Designing a minibinder against a plant Pachytene checkpoint protein 2 homolog

An exposed β-strand poses a double chemical problem: its backbone needs hydrogen-bond partners, and its greasy side chains need shelter from water. Our site, on the Pachytene checkpoint protein 2 homolog from flowering plants (Mesangiospermae), offers several such strands, bordered by helices and charged residues. Every structure and effect on binding described here comes from a prediction model rather than a laboratory test.

The target: MVFSESGKLVAKLFQKIQEMVEEENNLVFVLIDEVESLAAARQAALSGSEPSDSIRVVNALLTQMDRLKSWPNVIILTTSNITTAIDIAFVDRADIKAYVGPPTLEARYEILRSCLQELLRAGIVTYPLDQVHFPLLNYSTLKETLHPSETTELEGPLHLSRILLEAAKACEGLSGRALRKLPFLAHAALSNPHVCDPRRFLYTLTETARRELAELNA

The starting binder, 69 residues long: DIIREIIARIRQQLSEGQQALIYLPYDDDEDFREFIRALIQAAAEEFSPSPRIRAVVIKDGSIEEFLDS

Modelled complex:
């Protein structure tokens, strides 16, 4: 008889979590990824099509989850990919159900801002020598500064940040993976990829985003 | 805002002991990772300077602390 080696492994994993929980002033997020795979394995094992060790692993995991829930400084997040069937019992137990979809406008803006700042640092995109350079504002600052009724400044401190915001808006619906590939695709689309200013890059990025979305919706 | 809702529920749990189970269906691994980073950042800002935020992932029978480097 093989003792529950899988159960011992699960218990060891949770021992580290319990140590974090017992440390003073910790808030511990425990993410249980791919919960549908665990539920599917348990369902198949109960029908007699899976090894009994799979049942032990799932039961050990559920036991450890229940023990962690007794700690007020533990937040348990269960996750699943929506393309697979999920055990309805997990869904019914949740107090908060929130689809994690494509990046929000704020997330898209910040991802693209970070990408452009890196390209500037690397010299792949360069500021024109004959212009005053203004930093790209973070999203929160841009929203607080940008007034809907104000005139568009063509060369002012908000100019590039506004163009970046429009690029981020044009990216609505793109996954995070597609969004991170977009700067590469835009750079490849430039006629002179060796020297490129931020304004031209952002316009090309916007056009590339529109093309990618049109292909997804075709 | 989903992150604000989760933060509010965390505050309830910390102050009143009303524990919550959160289910986060997703279709892209990178979108999920970015959401979790944003959630952890929001929690750190909300509860700064204490408590310390730790995040671990249980996947494929292993544990990985999500806040690497």
């Amino acid at each position: 008889m093989v003792f529950s080696e899988s159960g011992k492994l699960v218990a060891k994993l949770f021992q580290k979590i319990q140590e974090m929980v017992e440390e003073e002033n910790n808030l511990v997020f425990v993410l249980i990824d791919e919960v549908e795979s665990l539920a599917a394995a348990r369902q198949a094992a109960l029908s007699g099509s899976e090894p009994s060790d799979s049942i032990r692993v799932v039961n050990a995991l559920l036991t450890q989850m229940d023990r962690l829930k007794s700690w007020p400084n533990v937040i348990i997040l269960t996750t699943s990919n929506i393309t697979t069937a999920i055990d309805i019992a997990f869904v019914d137990r949740a107090d908060i159900k929130a689809y994690v979809g494509p990046p929000t406008l704020e997330a898209r803006y910040e991802i693209l801002r970070s990408c452009l700042q890196e390209l500037l640092r690397a010299g792949i995109v360069t500021y024109p020598l004959d212009q005053v350079h203004f930093p790209l504002l973070n999203y929160s600052t841009l929203k607080e500064t940008l007034h809907p009724s104000e005139t568009t400044e063509l060369e002012g401190p908000l100019h590039l940040s506004r163009i970046l915001l429009e690029a981020a808006k044009a990216c609505e619906g793109l996954s995070g993976r597609a969004l991170r590939k977009l700067p590469f695709l835009a750079h490849a689309a430039l006629s002179n990829p060796h020297v490129c200013d931020p304004r031209r890059f952002l316009y090309t990025l916007t056009e590339t985003a529109r093309r990618e979305l049109a292909e997804l919706n075709a | 805002d989903i992150i604000r809702e989760i933060i509010a529920r965390i505050r309830q749990q910390l102050s009143e002991g009303q524990q919550a189970l959160i289910y986060l269906p997703y279709d892209d691994d990178e979108d999920f990772r970015e959401f979790i980073r944003a959630l952890i950042q929001a929690a750190a800002e909300e509860f700064s300077p204490s408590p310390r935020i730790r995040a671990v992932v249980i996947k494929d029978g292993s544990i990985e602390e999500f806040l690497d480097s």

Each round mutates the working design, the best binder so far. Mutations always name binder residues, and target residues are marked as such.

Problem: In round 1, F32, in the binder's second helix, rests on target L31 and T79, while I40 has no steady partner. Do F32->M and I40->L weaken or strengthen the predicted grip?

Solution: They strengthen it, and both join the working design. M32 keeps only target T79, while L40 reaches target F29. Flexible methionine and a differently branched leucine may fit this greasy surface better, though neither is tested alone.

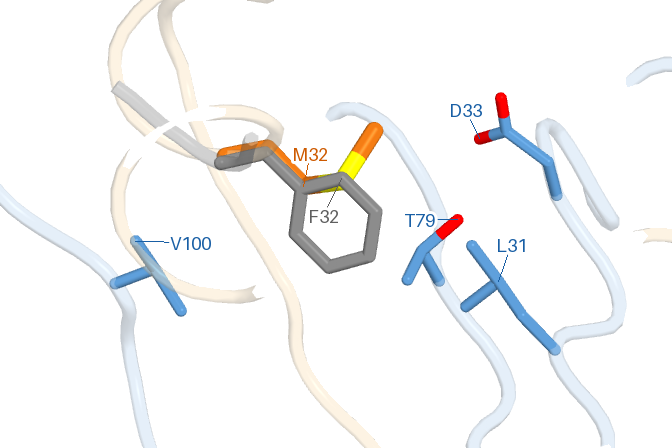
F32->M beside target L31, D33, T79 and V100, with the old side chain gray, the new one orange and target residues blue. In every panel, a dashed line is a polar contact in that particular model; a bond that most other predictions lack is treated as absent in the text.

Problem: Round 2 brings L14->T, I22->M, Y26->Q and D27->E. L14 grazes target L27. In the first strand, I22 pairs with target I76 and T78, and Y26 covers target T79 to N81. D27 hydrogen-bonds to target Y99. Does the set improve or spoil predicted binding?

Solution: It spoils it and is dropped. The binder shifts, M22 pairs with target T78 and S80, Q26 loses the tyrosine's contacts, and E27 lands near the target's acidic E34 and E36. Slipped pairing and charge repulsion are both plausible costs.

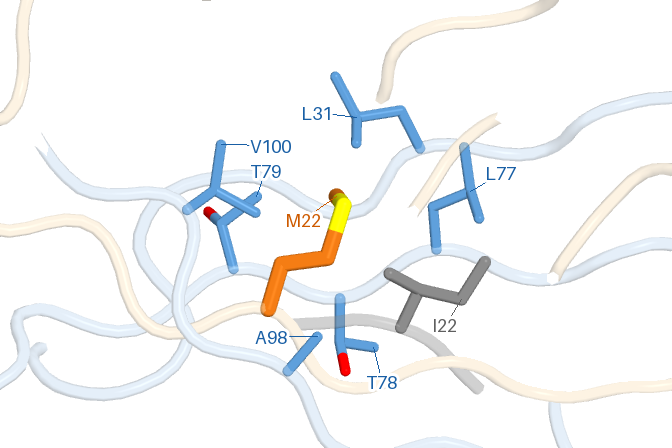
I22->M near target L77, T78 and V100, with the old binder laid onto the new pose.

Problem: Consider Y26->W, P51->L, R54->Y and I58->R. Y26 covers target T79 to N81, and P51 meets target N25 to L27. In the second strand, R54 forms a salt bridge with target E23, and I58 touches target L13 and I32. Does round 3 raise, lower or preserve predicted binding?

Solution: It lowers it sharply, so nothing is kept. W26 retains the old contacts, but Y54 loses the salt bridge and pairs further along the target strand, and R58 hardly engages. A displaced second strand may contribute.

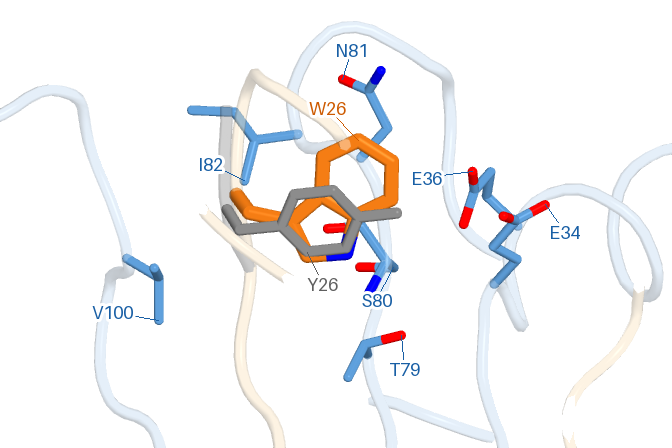
Y26->W with target T79, S80, N81 and V100.

Problem: Q13, in the first helix, hydrogen-bonds to the backbone of target P72 and V74. Loop residue D28 forms a salt bridge with target R177. With Q13->P and D28->T, is round 4 predicted to bind more tightly or more loosely?

Solution: More loosely, and it is set aside. Neither replacement finds a steady partner. Proline lacks a backbone NH and may strain the helix, while threonine cannot supply the lost charge.

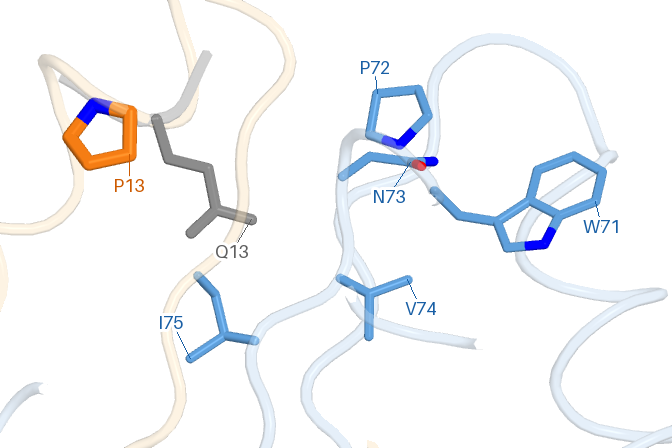
Q13->P near target P72 and V74.

Problem: Round 5 tries L24->F and D60->Y. L24 lies against target L77, T79, A98 and V100, and D60 sits near the like-charged target E34. What happens to the predicted grip?

Solution: It is essentially unchanged, so the working design stands. F24 touches the same residues and Y60 finds target L38. The patch seems to have room for a ring, with no evident reward.

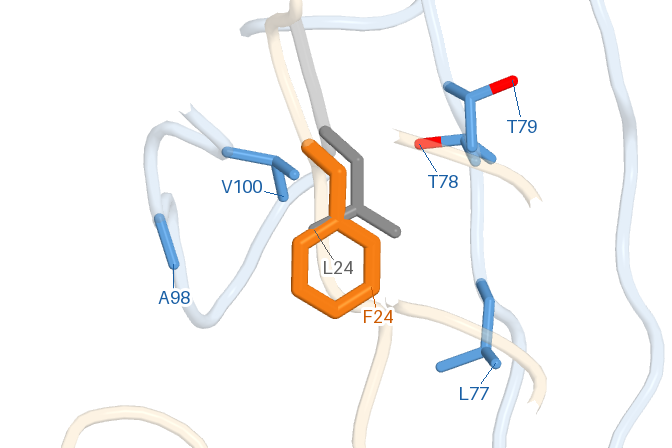
L24->F among target L77, T79, A98 and V100.

Problem: Round 6 combines Q19->A, Y23->F, D29->E and E30->G. Q19 touches target K69, and Y23 lies against target I86 and V91 while hydrogen-bonding to target S80. Loop residues D29 and E30 are near target R177. Does this tend to improve or spoil predicted binding?

Solution: It improves it, and all four are carried forward. A19 adds target V74, and F23 keeps its greasy neighbours without the side-chain hydrogen bond. Phenylalanine may suit that setting, but the credit belongs to the set. G30 loses contact and E29 approaches acidic target residues, so their contacts explain no gain.

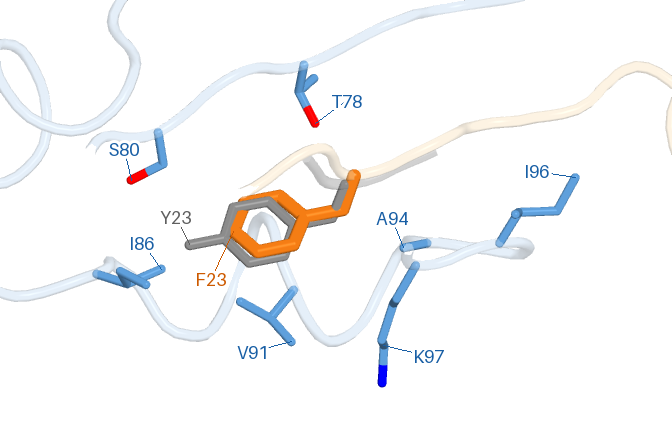
Y23->F with target S80, I86, V91 and K97.

Problem: Consider A19->S and V56->I. A19 touches target K69 and V74, and V56, in the second strand, meets target I17, M20 and V30. Does round 7 raise, lower or preserve predicted binding?

Solution: It preserves it, and neither is adopted. S19 hydrogen-bonds to the backbone of target K69, and I56 trades target V30 for V28. Valine and isoleucine are both branched strand formers, which probably makes the swap easy.

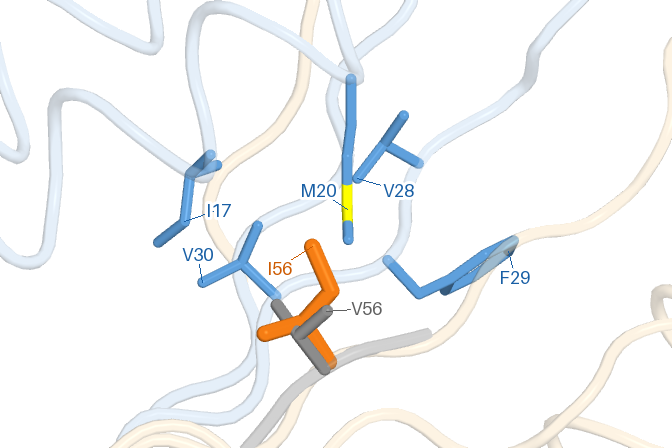
V56->I with target I17, M20, V28 and V30.

Problem: Round 8 pairs Q13->R with A19->S. Q13 now only brushes target D95 and I96, while A19 sits by target K69 and V74. Is the variant predicted to bind more tightly or more loosely?

Solution: Neither, so the working design stays. R13 makes a salt bridge with target D95, and S19 repeats its hydrogen bond. Such bonds may do little more than repay the cost of shedding water.

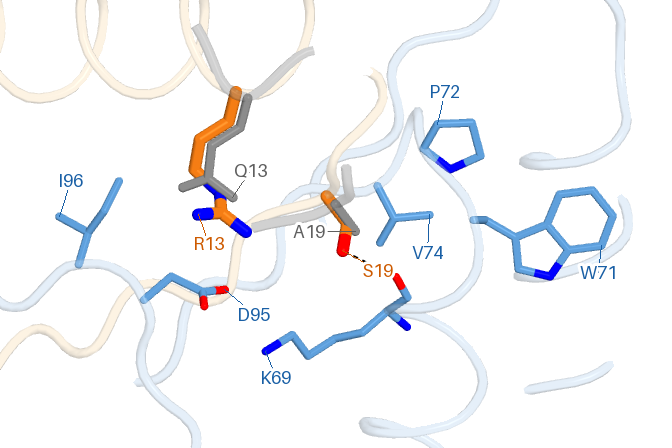
A19->S and Q13->R near target K69, V74 and D95.

Problem: Round 9 makes R9->N, I10->L, D28->S and L39->Q. In the first helix, R9 hydrogen-bonds to the backbone of target D95, and I10 covers target F29 and I75. D28 touches target S175, and L39 meets target L77. Does the predicted grip weaken or strengthen?

Solution: It weakens greatly, and the set is discarded. N9 and Q39 lose steady contact, L10 keeps only target I75, and S28 moves to target P102. Both helices give up hydrophobic contact, a likely part of the cost.

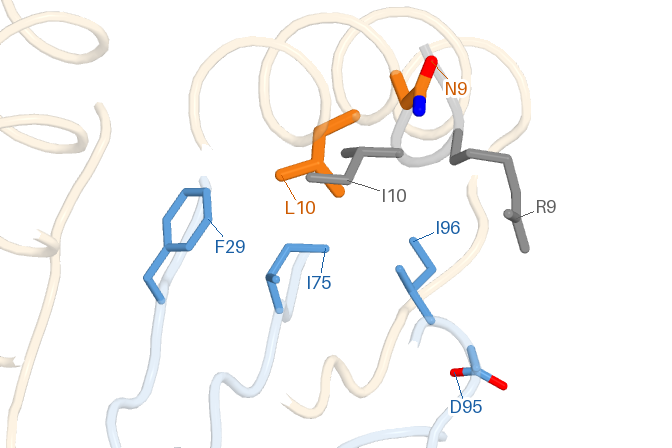
I10->L and R9->N with target F29, I75, D95 and I96.

Problem: I6 skims target I96 and A98, P25 rests on target A98 and Y99, and I63, in the third strand, touches target L13, K16 and I17. Do I6->V, P25->E and I63->M improve or spoil predicted binding in round 10?

Solution: They seem to do neither and are left behind. V6 stays peripheral and M63 loses contact, while E25 pairs its backbone with target A98 and V100. The NH that proline lacks may offset the lost packing.

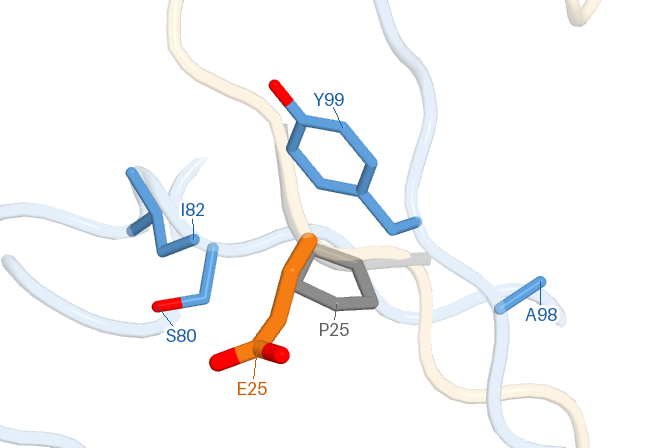
P25->E beside target A98 and Y99.

Problem: Consider Y26->D and R33->K. Y26 spreads over target T79 to N81, and R33, in the second helix, forms a salt bridge with target D33. Does round 11 raise, lower or preserve predicted binding?

Solution: It lowers it, and both are rejected. D26 keeps the backbone bonds but loses the ring's packing, and K33 has no steady partner. Either loss could matter, suggesting that backbone pairing alone is not enough.

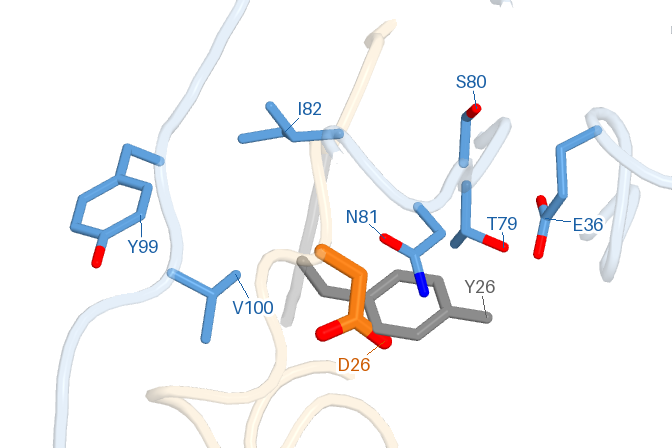
Y26->D with target T79, S80, N81 and I82.

Problem: Round 12 tries I53->F and R54->N. I53 touches target L27 and F29, and R54 reaches target M20 and E23. Is predicted binding tighter or looser?

Solution: It is about the same, and the working design holds. F53 keeps target F29, while N54 loses the salt bridge and pairs further along the strand. Round 3 shows similar changes at position 54, so they probably do not explain its steep fall by themselves.

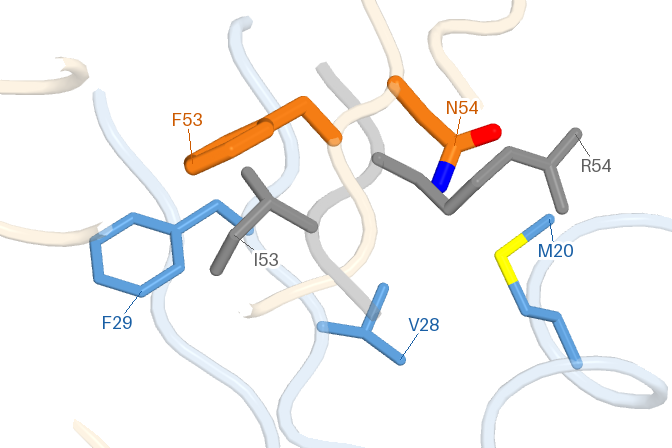
R54->N and I53->F near target M20, V28 and F29, with the old binder laid onto the new pose.

Problem: Round 13 brings A19->S, P51->N and V57->R. A19 meets target K69 and V74, P51 lies along target N25 to L27, and V57 touches target L31. Do they weaken or strengthen the predicted grip?

Solution: Neither, and none is kept. S19 again bonds to target K69, N51 retains target L27, and R57 still touches target L31, perhaps through its greasy stem.

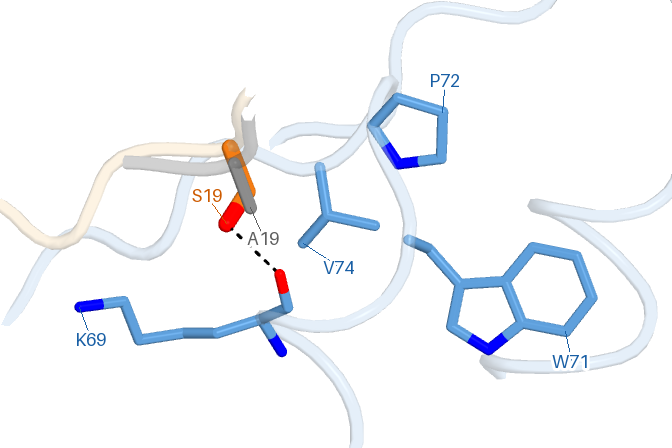
A19->S with target K69 and V74.

Problem: Round 14 combines A19->N, at the loop position beside target K69 and V74, with M32->F, which restores the starting residue in place of the methionine on target T79. Does that improve or spoil predicted binding?

Solution: It spoils it, so A19 and M32 remain. N19 hydrogen-bonds to the backbone of target K69 and W71 but leaves target V74, and F32 turns from target T79 to D33. This fits a preference for methionine at 32, although asparagine may share the blame.

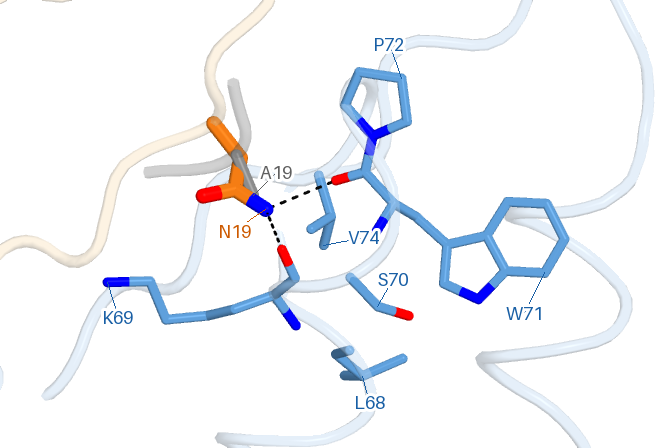
A19->N with target K69, W71, P72 and V74.

Problem: Consider A19->E, D28->N, M32->T and V56->F. The old residues touch target K69 and V74, S175, T79, and the I17, M20 and V30 patch, respectively. Does round 15 raise, lower or preserve predicted binding?

Solution: It lowers it drastically and is dropped. The binder docks differently, with E19 pairing with target L27, N28 and T32 out of contact, and F56 keeping only target M20. So large a rearrangement cannot be pinned on one mutation.

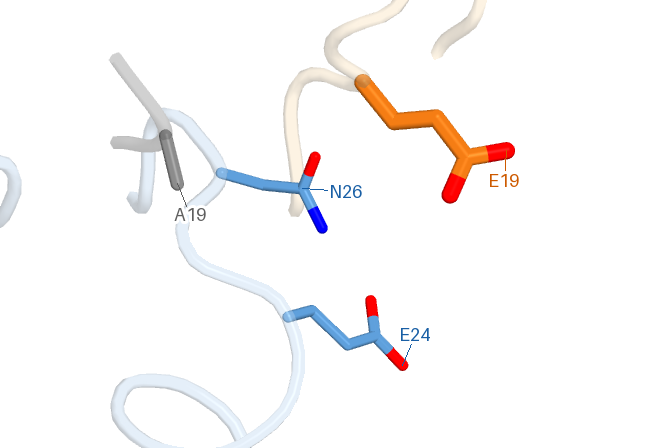
A19->E near target E24 and N26, with the old binder laid onto the new pose.

Problem: L14 touches target L27, V57 touches target L31, and I58 meets target F14, I17 and V30. With L14->G, V57->A and I58->K, is round 16 predicted to bind more tightly or more loosely?

Solution: It binds about as well in the model, and the working design is unchanged. All three positions lose most or all of their contact. Q13 gains a hydrogen bond to target D95, but the contacts do not really explain this tolerance.

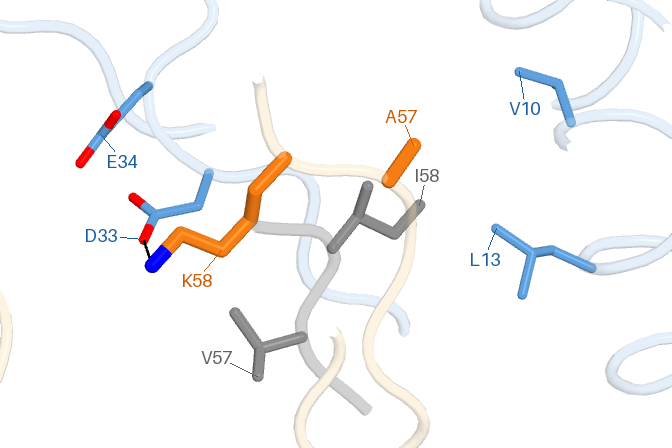
I58->K and V57->A near target L13, D33 and E34, with the old binder laid onto the new pose.

Problem: Round 17 makes Q13->R, L21->T and I63->F. Q13 skims target D95, L21 sits in the first strand among target M65, K69, I76, R93 and A94, and I63 touches target L13, K16 and I17. Does the predicted grip weaken or strengthen?

Solution: It strengthens, and all three are adopted. R13 forms a salt bridge with target D95, T21 keeps the strand pairing while releasing target M65, and F63 trades target K16 for M20. D28 also engages target G176 and R177. Since R13 brings no gain in round 8, strand-friendly threonine or the larger ring may matter more, though neither is isolated.

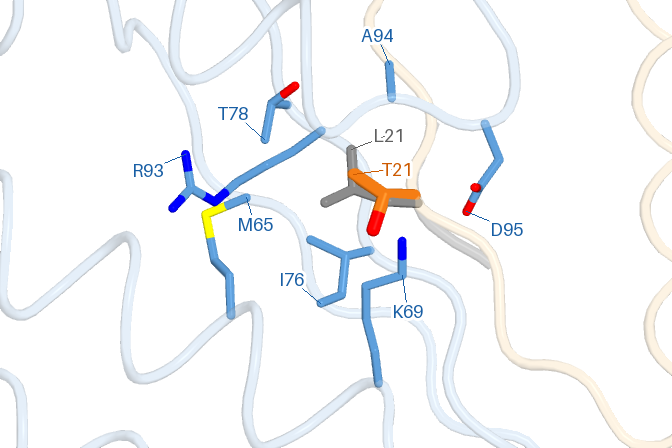
L21->T with target M65, K69, I76, R93 and A94.

The best design overall combines rounds 1, 6 and 17. It is predicted to bind far better than the start, with a confidently modelled interface.

Its sequence: DIIREIIARIRQRLSEGQAATIFLPYDDEGDMREFIRALLQAAAEEFSPSPRIRAVVIKDGSFEEFLDS

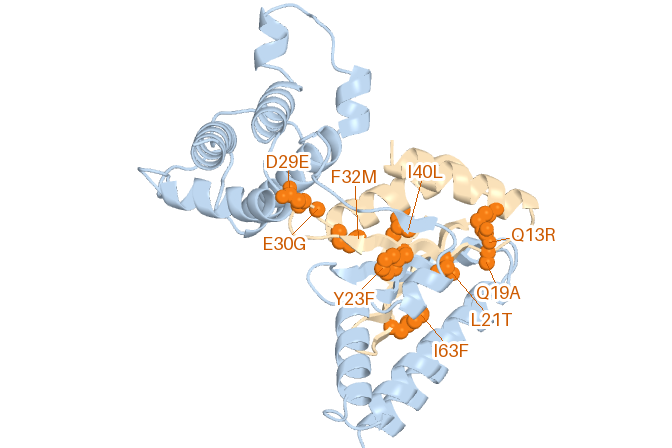
The whole final complex, with the target pale blue, the binder pale orange and side chains that differ from the start as orange spheres.

What does this target want? The predictions favor a binder that completes its sheet. Binder residues 20 to 26 pair with target V74 to I82 on one side and D95 to V100 on the other, while binder residues 52 to 58 follow target N25 to L31. The favored first strand has threonine at 21, isoleucine at 22, phenylalanine at 23, leucine or phenylalanine at 24, and tyrosine at 26.

Around the strands, the predictions favor hydrophobic cover from binder I10, M32, L39, L40 and F63, with valine or isoleucine at 56 and a small alanine or serine at 19. Binder R9 and R13 face target D95, and binder D28 and D31 face target R177 and R180. Binder positions 51, 53, 54, 57 and 58 each accept some substitution.

The changes to avoid come from combined mutations, so each is a suspect rather than a proven cause: replacing Y26 or D28, putting proline in the first helix, shortening R9, making 32 or 39 polar, and forcing a ring into 56. Extra hydrogen bonds or salt bridges do not reliably improve predicted binding.